# Shaping a minibinder against a bacterial nitrate reductase

A tryptophan sits in a loop at one part of this binding site, which is otherwise made largely of aliphatic side chains, methionines and a few charged groups. The target is a nitrate reductase from Alphaproteobacteria, possibly just one domain of it, and its partner is a 77-residue minibinder. All structures and binding effects described here are computed, not measured.

Target sequence: MMDALQQVEALGLPDCWIGAGFIRNAVWDALHSLPWQEPQSDIDVIYFDATATDRGLDCRYEALLRRSRPALLWSVKNQAAMHLKNADPPYCDTADAMRFWPERCTAIAVRVSQGQLDLLAPFGIDDLMSLRVRPTPNFISRMPVYQQRLATKKWRARWPRLCIED

Starting binder: PTYKEIVNMRKVEYVLPVVELVNEGLLDESDAEFNLALARIIARSALADGFLTREEFDELMRMLDDAERKHEERISN

Backbone model:
């Protein structure tokens, strides 16, 4: 996990983090006394650069990361370019984009800067730590979409202690 | 228990398994460094919430420091 963060740091991208399942799953595994495993789902690299929104750049960054760690499912997305696809208003930074994600517990990210681990949590860590799953404000008005996502994820099979609000 | 109490109990319950996993040598260097760093952030959060006394926090930090030291000794041979 630290090596993945160091590879992402080396890209030099502005406001750049690894978010969502990368850290959420690690915390939930530990709280369930599950053995640590290398991630089998997307590694969500998110950044914010309003000056360079060409989608081809994201693909090039993905290719660079795959050269070092080809087994990882790298996903690189400039959040400055995502608001139209997500049907959201324009975002101000990476943290603002994360406020529009489906679950509060998923709106969490980490990075390494100068040898120190940084945490980004627009809604805090309380839901993550308490095993609570509830929608962000953006998804309260979109409950059917939120509920369908949870049905597809089947999180309770891996993490039976989760308290899901649907 | 209140929601805040549950949250802070889980923060402490996160830190202790991390110490154990690192001490057992079950994590590689990259994963041990990540889990120790995150555990320190989580412990500081519980102190900031007023759930941990300073003495309780210092004890958790000593456990994390000892786990880190033993890990570094293991990899440096």
């Amino acid at each position: 996990m630290m090596d993945a963060l160091q590879q992402v740091e080396a890209l030099g991208l502005p406001d750049c983090w690894i978010g969502a399942g990368f850290i959420r799953n690690a915390v939930w595994d530990a709280l369930h006394s599950l053995p640590w495993q290398e991630p089998q789902s997307d590694i969500d690299v998110i950044y914010f650069d309003a000056t360079a929104t060409d989608r081809g750049l994201d693909c090039r960054y993905e290719a660079l990361l795959r050269r070092s760690r080809p087994a990882l499912l790298w996903s690189v997305k400039n959040q400055a370019a995502m608001h139209l696809k997500n049907a959201d208003p324009p975002y101000c930074d990476t943290a603002d984009a994360m406020r529009f994600w489906p679950e509060r517990c998923t709106a969490i990210a980490v990075r390494v800067s100068q040898g120190q681990l940084d945490l980004l949590a627009p809604f805090g860590i309380d839901d993550l730590m308490s095993l609570r799953v509830r929608p962000t404000p953006n998804f309260i008005s979109r409950m059917p979409v939120y509920q369908q996502r949870l049905a597809t994820k089947k999180w309770r099979a891996r993490w039976p202690r989760l308290c899901i609000e649907d | 228990p209140t929601y805040k109490e549950i949250v802070n109990m889980r923060k402490v319950e996160y830190v202790l398994p991390v110490v154990e996993l690192v001490n057992e040598g079950l994590l590689d260097e990259s994963d041990a460094e990540f889990n120790l760093a995150l555990a320190r952030i989580i412990a500081r959060s519980a102190l900031a919430d007023g759930f941990l006394t300073r003495e309780e926090f210092d004890e958790l930090m000593r456990m994390l420091d000892d786990a880190e030291r033993k890990h570094e000794e293991r990899i440096s041979n």

The binder presents two helices. Helix 1 runs past target D126, M129 and A30, while helix 2 meets the target's N-terminus, its tryptophan W36 and the strand residue L117. Swaps always refer to the binder. Each variant is made from and compared with the baseline, the best design so far, and its swaps are kept only if it replaces that baseline.

## The polar contacts and their neighbors

Consider Y3E + K11A + L16K + D31N, which is predicted to worsen binding greatly. In helix 1, Y3 lies against target D126, S130 and R132 and hydrogen-bonds to D127 and S130. Glutamate gives this up and brings a negative charge near D126. A11 loses the lysine's contacts with target I125 and M129, position 16 stays off the interface, and N31 keeps the aspartate's partners. The helix 1 losses are plausible causes, though none is isolated here.

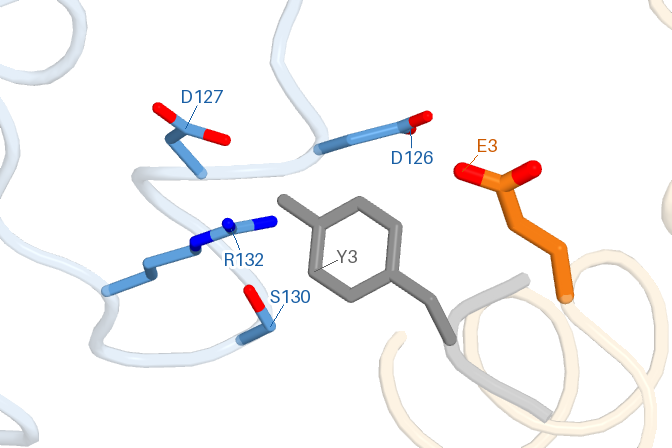
Y3E beside target D126, D127, S130 and R132, with the old side chain gray, the new one orange and target residues blue. In every panel, a dashed line is a polar contact in that particular model; only those that persist from model to model count as bonds in the text.

Under E13R, predicted affinity goes down. The glutamate only grazes target L31, whereas arginine reaches both L31 and M129. Meanwhile the binder's Y3 loses hydrogen bonds to target D127 and S130, suggesting that the added contact comes at a cost further along helix 1.

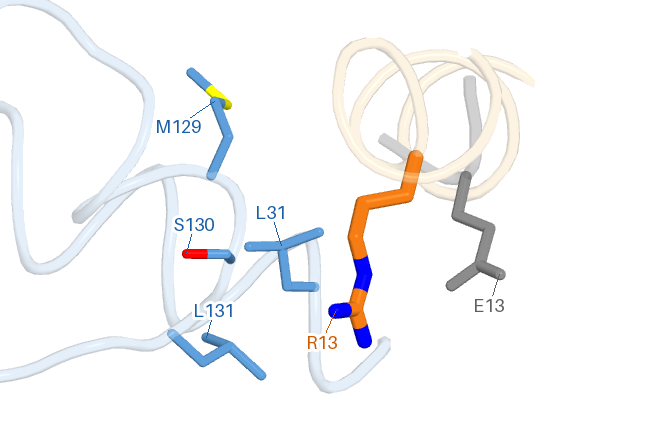
E13R with target L31, M129, S130 and L131.

With I6V + D31R + E33R, the modelled binder holds the target far less firmly and docks differently. D31 had hydrogen-bonded to target W36 and the M1 backbone, and E33 had touched M2. The arginines end up at target I125 and M129 instead, while V6 loses a marginal contact with S130. Reversing two charges beside the target's N-terminus may disfavor the original pose.

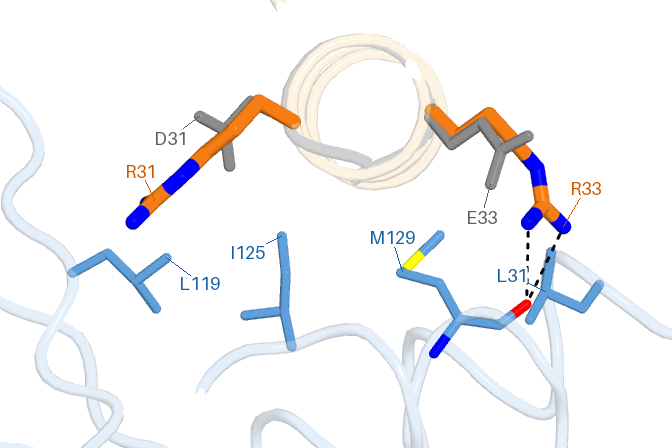
D31R and E33R near target L31, L119, I125 and M129, with the old binder laid onto the new pose.

If V7Y + R10F + S30M + D31I is engineered into the binder, the target is predicted to find it a much looser partner. No reliable pose emerges, so only the old contacts can be read. The binder's S30 hydrogen-bonds to the backbone of target M1, M2 and D3, and D31 adds to this network. Nonpolar side chains cannot do the same, and the new rings at 7 and 10 may also crowd helix 1.

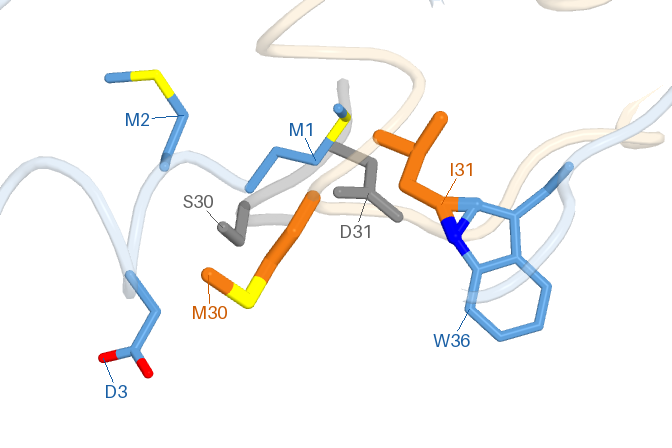
S30M and D31I with target M1, M2, D3 and W36.

Consider R10E + D31E + L38E + S45T, which is expected to weaken binding severely. The pose changes, and the binder's E31 forms a salt bridge with target K153, away from the original site. Positions 10, 38 and 45 disengage. L38 had rested against target I23, a nonpolar spot where a carboxylate would probably be costly to bury.

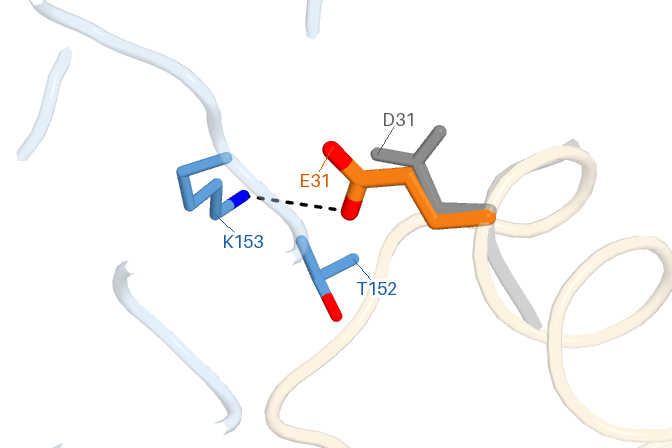
D31E with target T152 and K153, the old binder laid onto the new pose.

## The faces of the two helices

Under K11R + Y14F + I41Q + S45G, computed affinity falls. F14 keeps the tyrosine's contacts with target V27, A30 and M129 and adds L31, but R11 loses I125. Q41 trades nonpolar contact with target L117 for a hydrogen bond to its backbone. That trade may be unfavorable, as may a flexible glycine in helix 2.

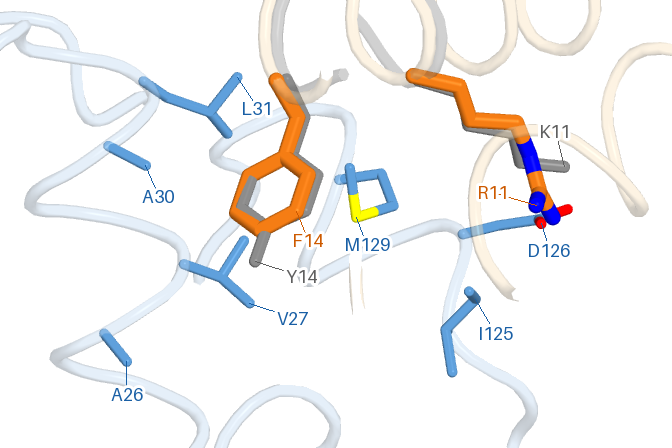
Y14F and K11R among target A26, V27, A30, L31, I125, D126 and M129.

With Y3F + L38F + I41L + S45D, the binder's predicted hold is much weaker. F38 touches more of the target, adding V27 and L117, and L41 stays on L117. However, F3 lacks the tyrosine hydroxyl and retains only target R132, while D45 places an acid near target D126. These polar changes may outweigh the extra packing.

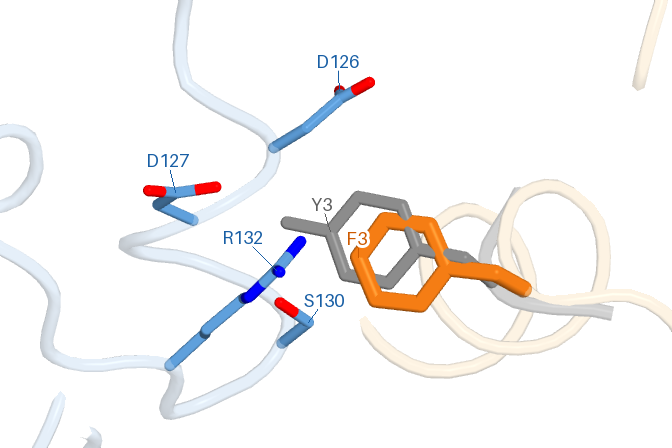
Y3F with target D126, D127, S130 and R132.

If V7R + R10I + K11V + A37L is introduced, the target is expected to find an essentially unchanged partner, and the baseline stays. The geometry is nonetheless different. L37 moves from the alanine's place at target L117 to V27, A30, L31 and M129, I10 meets M2, and positions 7 and 11 lose contact. Similar predicted strength need not mean a similar interface.

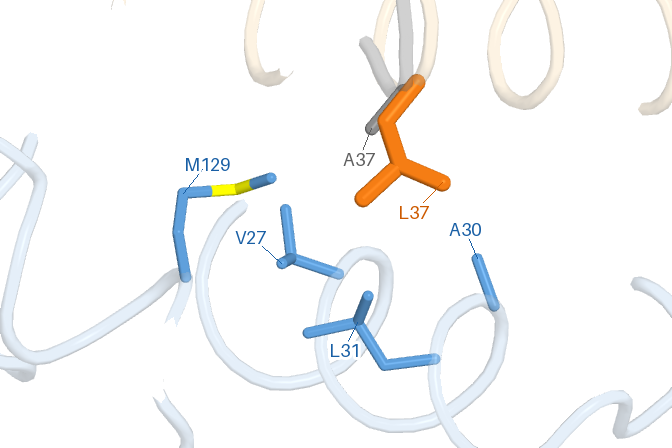
A37L with target V27, A30, L31 and M129, the old binder laid onto the new pose.

Consider R10I + L27F + D31E + E33K, which is predicted to impair binding greatly. Again the binder shifts, with I10 at target M2 and K33 at M129. The loop residue L27 and helix 2 residue D31 had both engaged target W36, and neither replacement does. Unlike the preceding rearrangement, this one seems to offer too little in return.

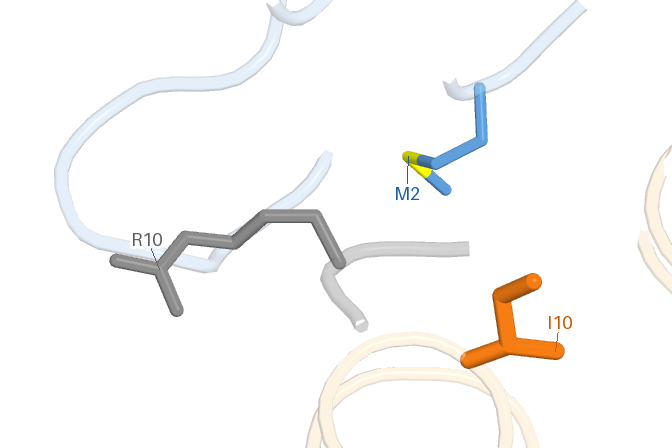
R10I with target M2, the old binder laid onto the new pose.

Under V7R + K11W + Y14L + F34M, predicted affinity drops steeply and the complex cannot be placed with confidence. Two aromatic rings are removed: Y14 from target V27, A30 and M129, and F34 from M1, M2, L5 and L117. Losing both broad contacts could explain the result, although the larger residues at 7 and 11 may contribute.

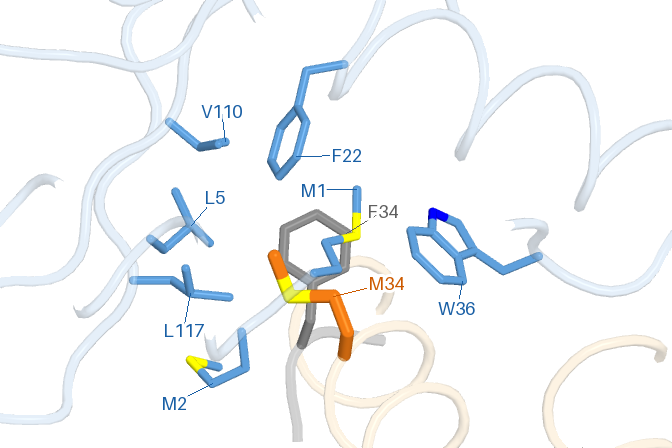
F34M with target M1, M2, L5, F22, W36, V110 and L117.

## Along helix 2

With E33H, the modelled binder holds the target more firmly, and this variant becomes the baseline. Histidine touches target M2 as glutamate did, and target L31 passes from the binder's R10 to its Y14. The contacts explain little, but a largely neutral side chain may suit the methionine better than a charged one.

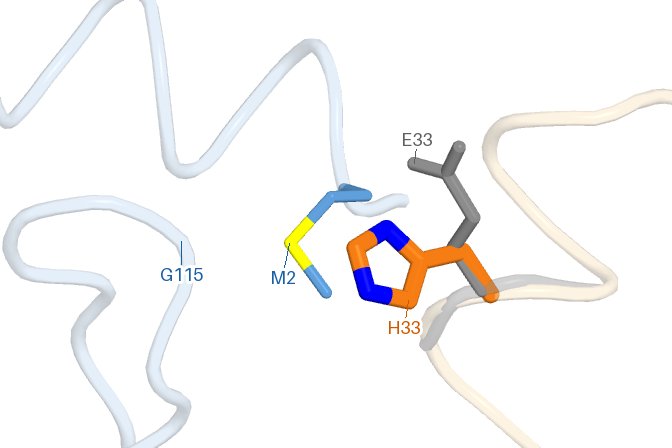
E33H with target M2 and G115.

If K11Q + E13W + I41V + I42L is added, the predicted partnership is far looser. W13 and L42 both reach target I125 and M129, and V41 adds L119. Yet Q11 disengages, the salt bridge that E13 makes with target R161 in this baseline disappears, and the binder's Y3 and K4 lose polar bonds. The added nonpolar contact apparently does not compensate.

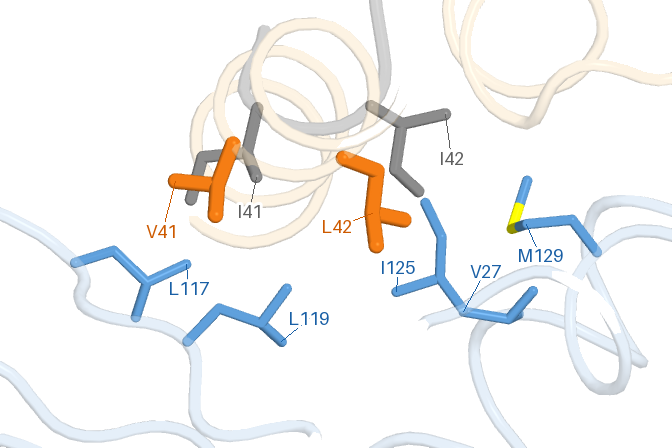
I42L and I41V with target V27, L117, L119, I125 and M129.

Consider R10K + F34G + L38Y, which is computed to worsen binding sharply and leaves the pose uncertain. Glycine removes a ring that now contacts target F22 as well as M1, M2, L5 and L117, probably leaving a cavity. Tyrosine brings bulk and a hydroxyl to the position facing target I23, while K10 preserves a positive charge formerly near target R161.

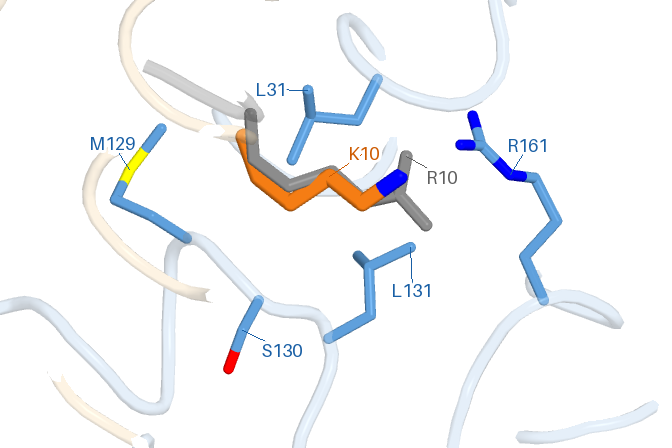
R10K with target L31, M129, S130, L131 and R161, the variant laid onto the earlier design's pose.

Under S45M, expected affinity goes down markedly. Serine only brushes target I125, methionine settles against it, and an unfavorable approach between binder D49 and target D126 vanishes. These contacts do not account for the loss. The long side chain may simply fit poorly.

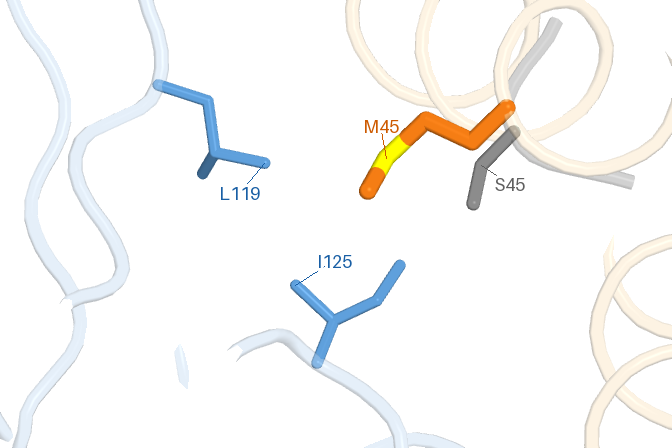
S45M with target L119 and I125.

## From the aspartate pair to the tryptophan loop

With Y3E alone, the binder is predicted to hold the target far less firmly. The tyrosine's packing and its hydrogen bonds to target D127 and S130 give way to a faint contact with R132. This isolates a swap from the first variant and suggests that the acidic D126 and D127 surface suits a neutral hydrogen-bonding ring much better than another acid.

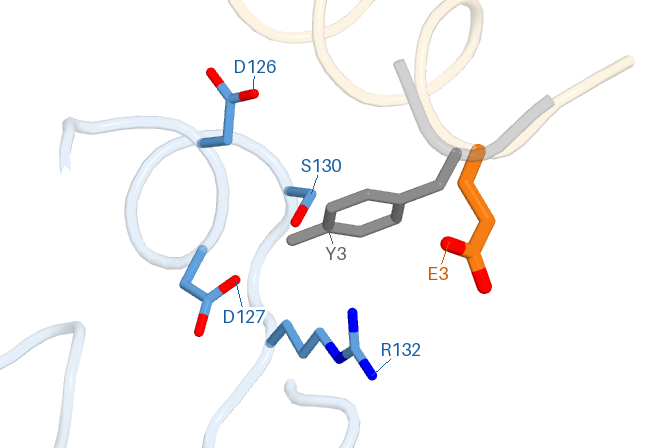
Y3E with target D126, D127, S130 and R132.

If D31N is made by itself, the target is predicted to find a much looser partner. Asparagine keeps the hydrogen bonds to target W36 and the M1 backbone, and the only contact lost is between binder F34 and target F22. The missing charge near the N-terminus may matter here, but the contacts offer no clear explanation.

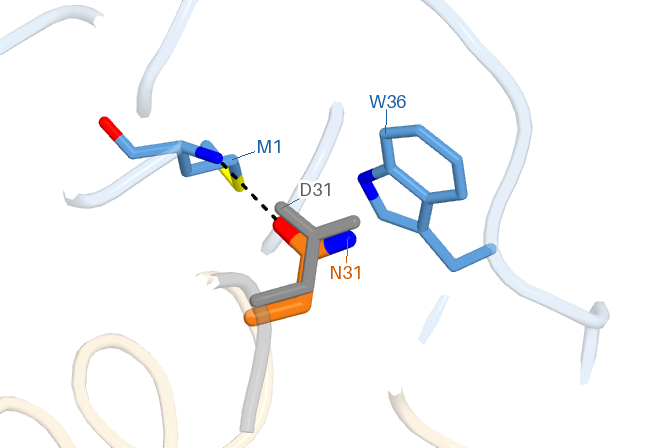
D31N with target M1 and W36.

Consider R10L + P17K + D31N, which is predicted to improve binding and becomes the baseline. L10 meets target S130 and removes a positive charge near R161. K17 lies against target A30, which proline scarcely reached, and hydrogen-bonds to target S33; replacing proline may also steady helix 1. N31 gains packing with target M1 but loses its W36 hydrogen bond. Since D31N alone was harmful, the helix 1 swaps probably offset it or change its context.

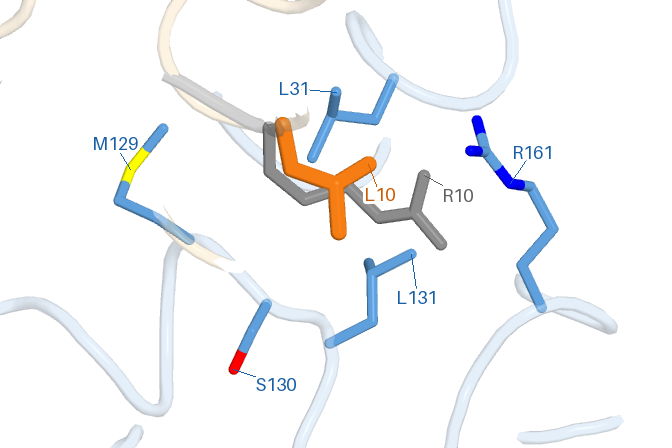
R10L with target L31, M129, S130, L131 and R161.

Under Y14F + H33M + N35I + L38I, predicted affinity goes up, and all four swaps are kept. F14 retains the tyrosine's nonpolar partners. M33 makes fuller contact with target M2, I35 engages W36 where asparagine only skimmed A26, and I38 adds L117 to I23. Each puts a nonpolar side chain against a nonpolar surface, a likely source of the gain, though none can be credited individually.

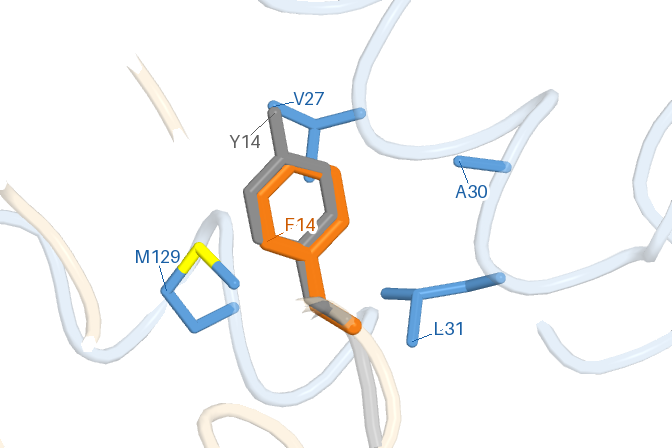
Y14F with target V27, A30, L31 and M129.

## The assembled interface

This variant is the best overall, with a confidently modelled interface and far better predicted binding than the start. It carries R10L + Y14F + P17K + D31N + E33M + N35I + L38I.

Final binder: PTYKEIVNMLKVEFVLKVVELVNEGLLDESNAMFILAIARIIARSALADGFLTREEFDELMRMLDDAERKHEERISN

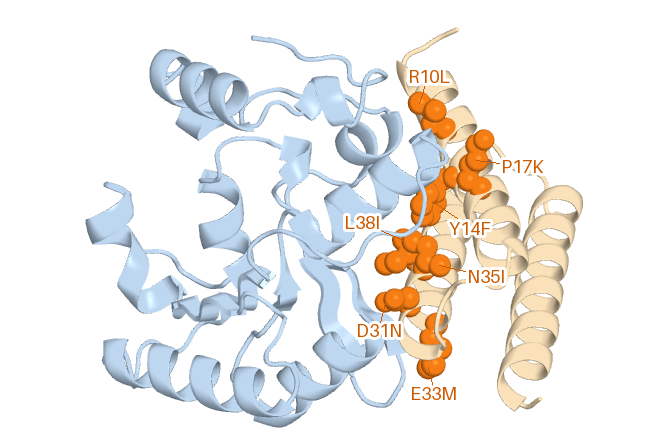
The whole final complex, with the target pale blue, the binder pale orange and side chains that differ from the start as orange spheres.

The predictions favor a nonpolar center with polar contacts at either end. In the center, that means aromatic rings at binder positions 14 and 34, facing the target's V27 and M129 patch and its M2, L5 and F22 patch respectively. Aliphatic residues at 38, 41 and 42 cover target I23, L117 and M129, while L21, L27 and I35 of the binder gather around W36. An uncharged residue is favored at 33, against target M2.

At one end, the predictions favor tyrosine at 3, with K4 and K11 pairing with target D126. At the other, binder S30 hydrogen-bonds to the target's N-terminus, and a short polar residue sits at 31, with asparagine favored only in company with L10 and K17.

The clearest things to avoid, each predicted to hurt alone, are glutamate at 3, arginine at 13 and methionine at 45. Combinations that remove the ring at 34, or put longer or nonpolar side chains at 31, also fare badly. Added packing is favored only where the surrounding polar contacts largely survive.